The target was a SnoaL-like domain-containing protein, with this sequence: MDDLTLPAAIAAFITATNAADSDQFVAQFTPDAVLDDWGTTYNGPTEIAKWNQTDNIGKQSHFELEDFTQDNAMTWTVQLNVTGNGFNGTSPFRMTIKDDLLVRVEILPD

The starting design was this 76-residue minibinder: SIPLTAEQEKDLDRLFKQIEIKLGFLGEVLREMKDNRGRLSEAEVAKHLDQIDGILQRIRSTTENIIDVYAEAAAQ

Folding the sequences together gives this model.
Amino acid sequence: MDDLTLPAAIAAFITATNAADSDQFVAQFTPDAVLDDWGTTYNGPTEIAKWNQTDNIGKQSHFELEDFTQDNAMTWTVQLNVTGNGFNGTSPFRMTIKDDLLVRVEILPD
Amino acid sequence: SIPLTAEQEKDLDRLFKQIEIKLGFLGEVLREMKDNRGRLSEAEVAKHLDQIDGILQRIRSTTENIIDVYAEAAAQ
Repeated sequence: MDDLTLPAAIAAFITATNAADSDQFVAQFTPDAVLDDWGTTYNGPTEIAKWNQTDNIGKQSHFELEDFTQDNAMTWTVQLNVTGNGFNGTSPFRMTIKDDLLVRVEILPD
Repeated sequence: SIPLTAEQEKDLDRLFKQIEIKLGFLGEVLREMKDNRGRLSEAEVAKHLDQIDGILQRIRSTTENIIDVYAEAAAQ
């Protein structure tokens, strides 16, 4: 499953979060990447690192992969069960890959 | 009054905008339920209630981040 169709950067997004490895997490994004959390955008690695510190690893988030689909050649929708000190529940993450890295991550309403 | 740094003011602006966005989504789900109240299946009700619960959890998390900014400012 993960070795056939799920890009390595998406897998690393999950594993870095679960390992609380903020450097590995931020390393998965392109310099021009955008993270969009329910309409709030974080532009570039510095702002994405801040989101990670306040809303992701800083909230001790843990992801369990429930399902994924490939929407097109570059885009995947990943259903993640999230636990931690912030949000708990399943949330769809739409992730776009460019040059084997994340250029866009959209955390979508259910 | 609690004095805020420029960075803290920027953080609060972002966090309040997040609350407004999440309240908008909550209002949409509630309006949909209200408008269809006599026509919802048991499964549709469960789905809408799960959406509401998830939105409320995200609002609480954002509120906790707001509280943290003010706590940090009060301690500086």

Nothing was measured in a lab: the structures were computed, and each effect was judged from a prediction model's rating of the interface.

Let's begin with F25M, in the binder's first helix. Predicted binding to the target, given this mutation, stayed about level. The phenylalanine had rested against the target's W38 and P109, and methionine settled against the same residues, which suggests that a flexible nonpolar side chain could stand in for the ring. The starting design remained the current lead.

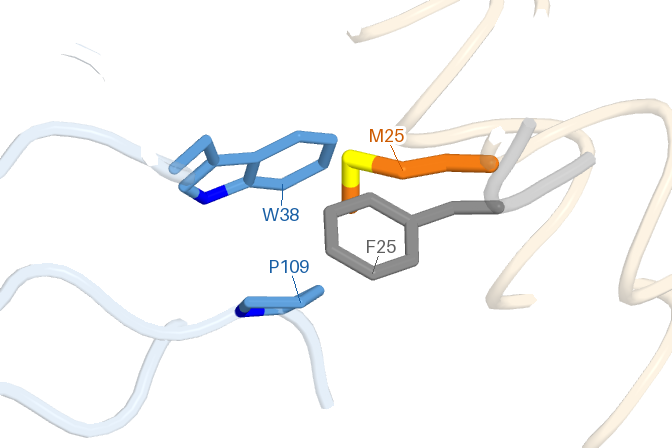
The binder's F25M beside target W38 and P109, with the old side chain in gray, the new one in orange and target residues in blue. These views use one predicted model apiece and draw its polar contacts as dashes; the text follows the consensus of the predictions, so the two can differ.

When the binder underwent E7D, near the start of the same helix, its complex was predicted to form about as readily as before. E7 had made a salt bridge with the target's K50. Aspartate carries the same charge but is one carbon shorter, and it found no lasting partner. That bridge seemed dispensable, perhaps because the binder's D11 also paired with K50. The mutation was not kept.

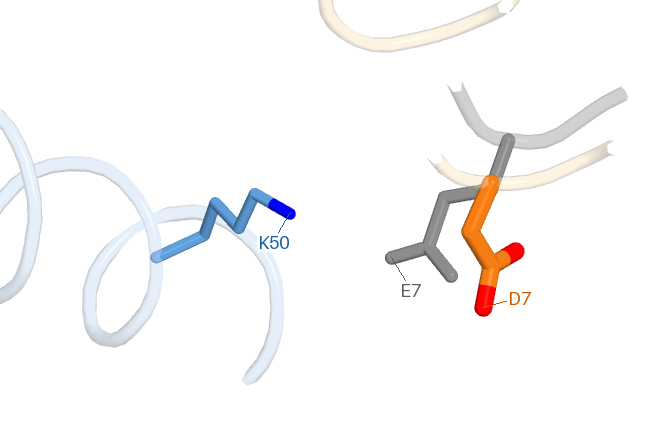
The binder's E7D, shown with target K50.

The computed verdict on G54K, in the second helix, was improved binding. Glycine, having no side chain, had only grazed the target's F87. Lysine lay against that ring and hydrogen-bonded to the backbone of target T90, while the binder's R14 picked up a hydrogen bond to the backbone of target T41. Lysine offers a hydrocarbon stem for packing and a charged tip for polar contacts, and this site appeared to use both. This mutant became the current lead.

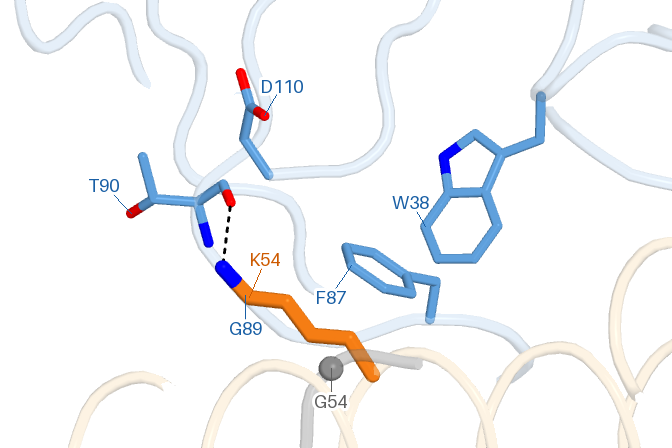
The binder's G54K among target W38, F87, G89, T90 and D110.

Once Q57N was introduced, a turn further along that helix, the modelled interaction weakened. Like the glutamine, the shorter asparagine hydrogen-bonded to the backbone of target N88, and it also leaned on target F87, so the local contacts did not explain the drop. Farther away, the binder's R14 lost its hydrogen bond to target T41 and a salt bridge with target E47, which may have contributed. The current lead kept Q57.

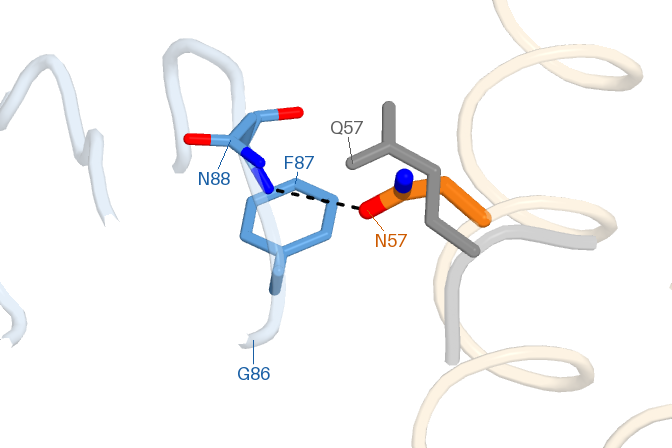
The binder's Q57N beside target G86, F87 and N88.

Back in the first helix, predicted binding rose with Q18K. The glutamine had sat against target T40 and hydrogen-bonded to target Y42. Lysine preserved both contacts and added salt bridges to the target's D37 and D55, so a positive charge plausibly suited this acidic neighborhood better than a neutral amide. Elsewhere, binder Q57 met target F87 and binder R58 gained a hydrogen bond to target S91, while binder R14 let go of the target's T41 backbone. Q18K joined G54K in the current lead.

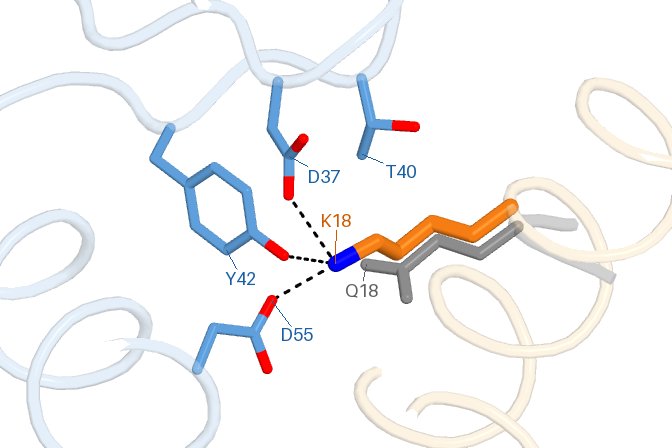
The binder's Q18K with target D37, T40, Y42 and D55.

When that design underwent K22Y, one helical turn along, the complex was expected to form more readily. Both lysine and tyrosine lay against the target's W38, so the likely difference was the quality of the fit, with a broad aromatic ring covering tryptophan better than a thin, charged chain. The gain came even though binder K18 lost its bridge to target D37, and the contacts just gained by binder Q57 and R58 disappeared. The current lead was now G54K/Q18K/K22Y.

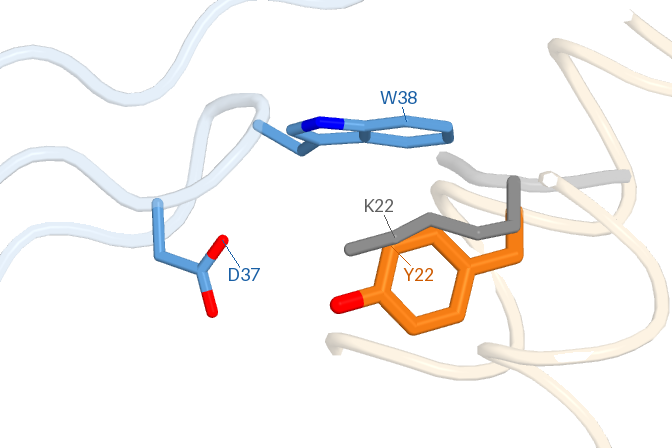
The binder's K22Y next to target D37 and W38.

For F25Y, in the first helix, the predicted verdict was essentially unchanged binding. Tyrosine stayed against target W38 and added a hydrogen bond to its backbone, but gave up the phenylalanine's contact with target P109. The bridge from binder E7 to target K50 also went. Gains and losses may have cancelled, and as with methionine, a sizable side chain touching W38 seemed sufficient. F25 stayed.

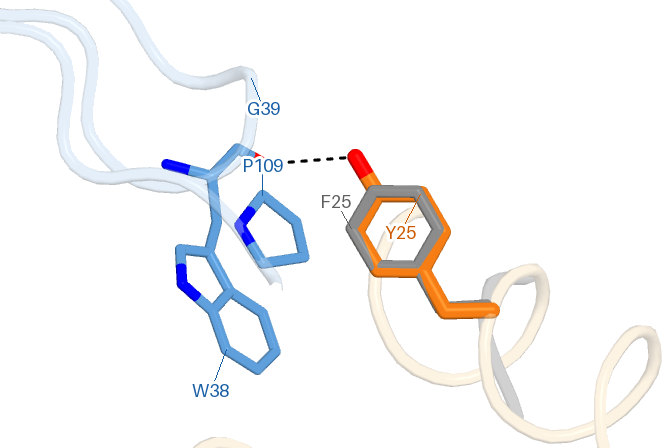
The binder's F25Y with target W38, G39 and P109.

Once K54N was introduced in the second helix, the predicted interaction weakened. In the current lead, the lysine stretched across the target's W38 and F87, hydrogen-bonded to the backbone of target T90 and formed a salt bridge with target D110. Asparagine retained only the F87 contact, presumably because it lacked the reach and the charge for the rest. Binder K18 regained target D37 and binder Q57 regained target F87, but these did not make up the difference, and K54 was retained.

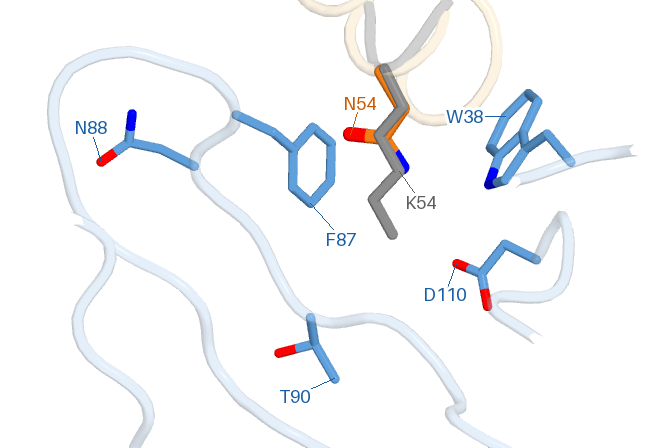
The binder's K54N among target W38, F87, N88, T90 and D110.

Given G27A, in the first helix, computed binding held roughly steady. Neither glycine nor alanine made a persistent contact with the target. Alanine generally favors a helix more than glycine does, but any such benefit did not show at the interface, and the mutation was left behind.

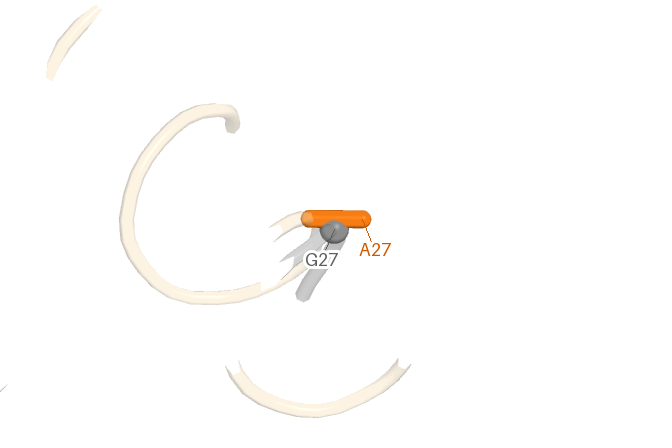
The binder's G27A, with no target residue near enough to draw.

Q57N then came up again, this time on the G54K/Q18K/K22Y background, and the complex was predicted to form about as readily as the current lead's. Glutamine had rested on target N88 and hydrogen-bonded to its backbone, whereas asparagine only brushed target G86 and N88. Binder R60, however, gained hydrogen bonds to the backbone of target N85 and G86, possibly compensating. Binder K54 also shifted from target F87 to G89, and binder N65 lost its hydrogen bond to target D55. The mutation was not kept, but notice that the same substitution fared differently on different backgrounds.

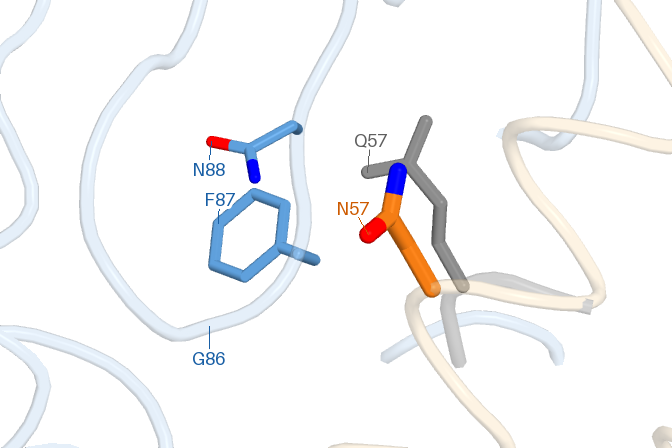
The binder's Q57N, drawn with target G86, F87 and N88.

The modelled verdict on R58I, next door in the second helix, was greatly reduced binding. Arginine had formed a salt bridge with the target's D37 while lying against its W38 and F87. Isoleucine, short, branched and uncharged, held on to F87 alone. The first helix felt the change too: binder K18 lost target T40 and Y42, and binder E7 lost target K50. New salt bridges from binder K10 to target E47 and from binder K18 to target D37 did not rescue this mutant, and R58 stayed.

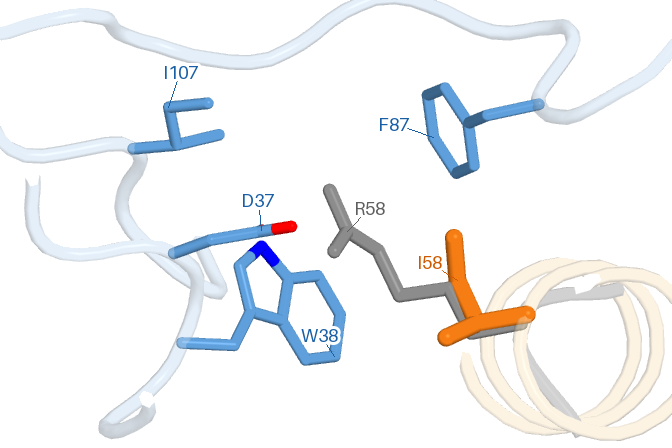
The binder's R58I with target D37, W38, F87 and I107.

With L4V in place, in the loop near the binder's amino terminus, the predicted interaction persisted much as it was. Neither leucine nor valine engaged the target in a sustained way. The bridge between binder E7 and target K50 dropped out, again without evident cost. The current lead was unchanged.

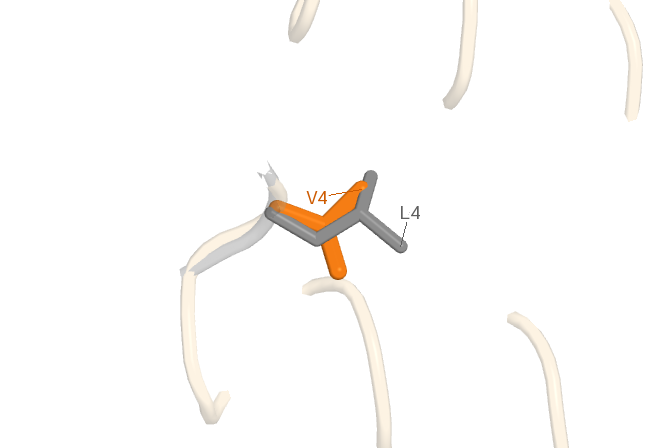
The binder's L4V, with no target residue close enough to show.

Predicted binding dropped with R14W, in the first helix. Arginine had lain along the target's T40 and Y42 and paired with its E47. Tryptophan touched Y42 and E47, but it lost T40 and had no charge for a salt bridge. This patch apparently preferred a flexible, positive side chain to a bulky ring, so the current lead kept R14.

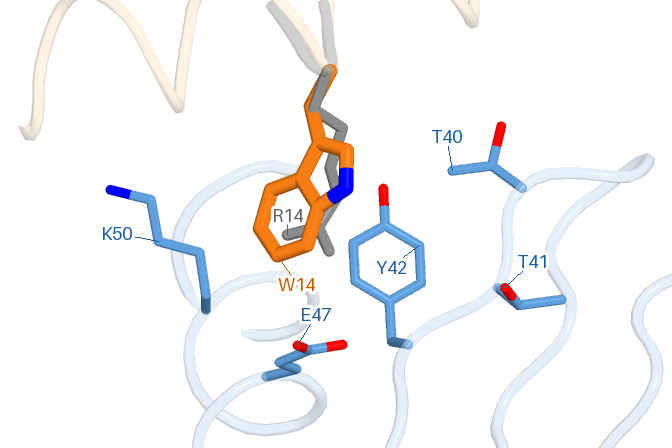
The binder's R14W among target T40, T41, Y42, E47 and K50.

When the binder underwent Y22P, its complex was expected to form less readily. The tyrosine ring had pressed against target W38, which proline scarcely reached. Proline also lacks the backbone amide hydrogen that a helix relies on, so it may have distorted the first helix. Binder I21 came into contact with target W38 and G39 and binder K18 bridged to target D37, while binder R14 slipped off target T40. Y22 was retained.

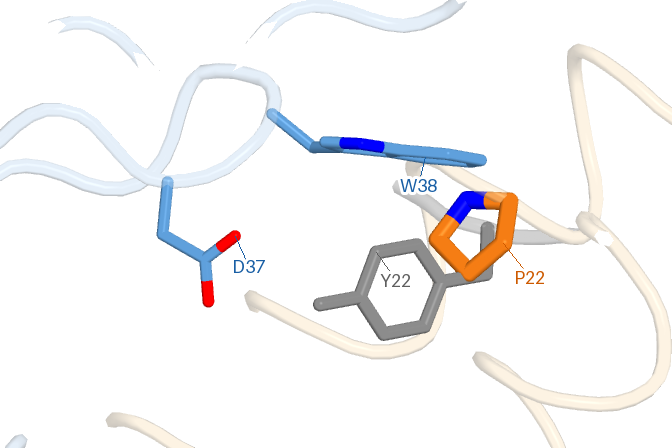
The binder's Y22P beside target D37 and W38.

The computed verdict on R39T, in the loop between the binder's helices, was about the same binding. Neither arginine nor threonine had a stable partner on the target, which probably explains why removing a long, charged side chain mattered so little here. The mutation was not carried forward.

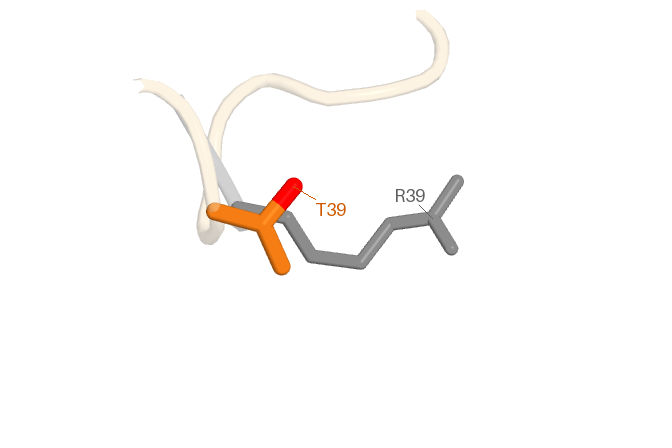
The binder's R39T, with no target residue within drawing range.

Once Q57S was introduced in the second helix, the modelled interaction remained largely unaltered. Small as it is, serine reproduced the glutamine's contact with target N88, including the backbone hydrogen bond. Binder R60 again reached the backbone of target N85 and G86, binder K54 traded target F87 for G89, and binder N65 lost its bond to target D55. On this background, glutamine's full length seemed unnecessary, but the current lead stayed as it was.

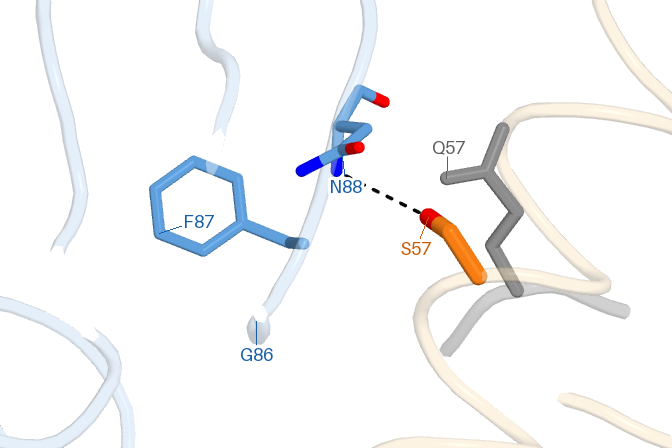
The binder's Q57S next to target G86, F87 and N88.

Given R58F, predicted binding fell sharply. Phenylalanine kept the arginine's contacts with the target's W38 and F87, and the only contact lost was the salt bridge to target D37. Set this beside isoleucine: two different hydrophobic replacements both lacked that bridge and both did far worse. The natural inference is that this position needed arginine's charged tip as well as its packing. R58 stayed in the current lead.

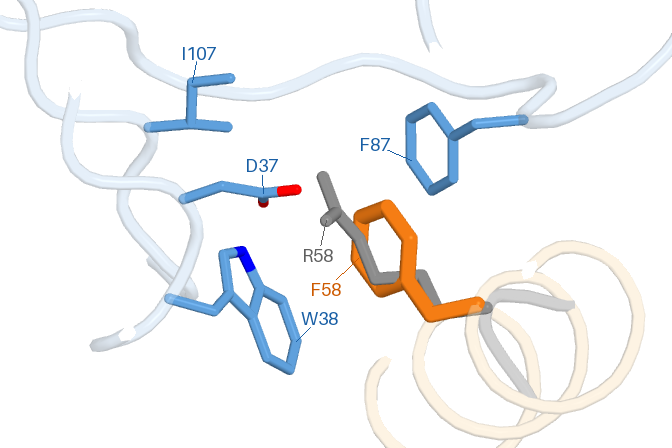
The binder's R58F with target D37, W38, F87 and I107.

The best design overall was therefore G54K/Q18K/K22Y, which was predicted to bind far better than the starting design and had a confidently modelled interface. Here is its sequence: SIPLTAEQEKDLDRLFKKIEIYLGFLGEVLREMKDNRGRLSEAEVAKHLDQIDKILQRIRSTTENIIDVYAEAAAQ

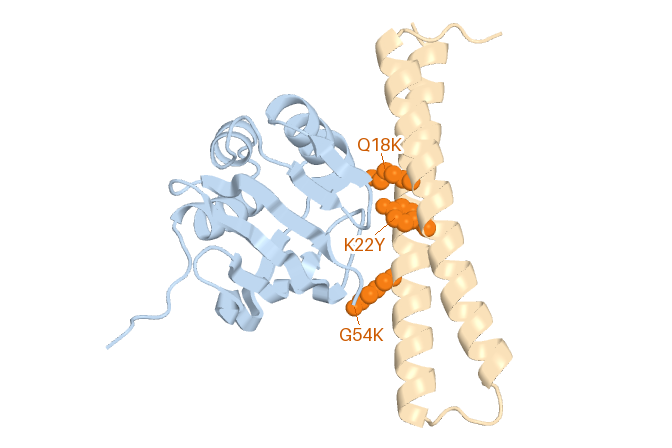
The whole final complex, with the target in pale blue, the binder in pale orange and the side chains of G54K/Q18K/K22Y as orange spheres.

So what did this target want from a binder? The predictions favored covering its aromatic W38 and F87 while reaching nearby acidic residues with long, positive side chains. The clearest case was arginine at binder position 58, paired with target D37. Lysine at 54 followed the same principle with target D110 and added a bond to the target's T90 backbone. On the first helix, arginine at 14 and lysine at 18 met the target's T40 and Y42 while pairing with its E47 and D55, respectively. Against target W38, tyrosine was the best residue tried at binder position 22, while position 25 accepted phenylalanine, methionine or tyrosine.

The predictions were more relaxed about the binder's E7 salt bridge, and the mutations at positions 4, 27 and 39, which lacked target contacts, brought nothing. Position 57 tolerated smaller polar residues in the final background, though asparagine had hurt earlier. What they argued against was trading the binder's arginine at 14 or 58 for a hydrophobic residue, putting a short, neutral side chain at 54, or placing proline in the helix at 22.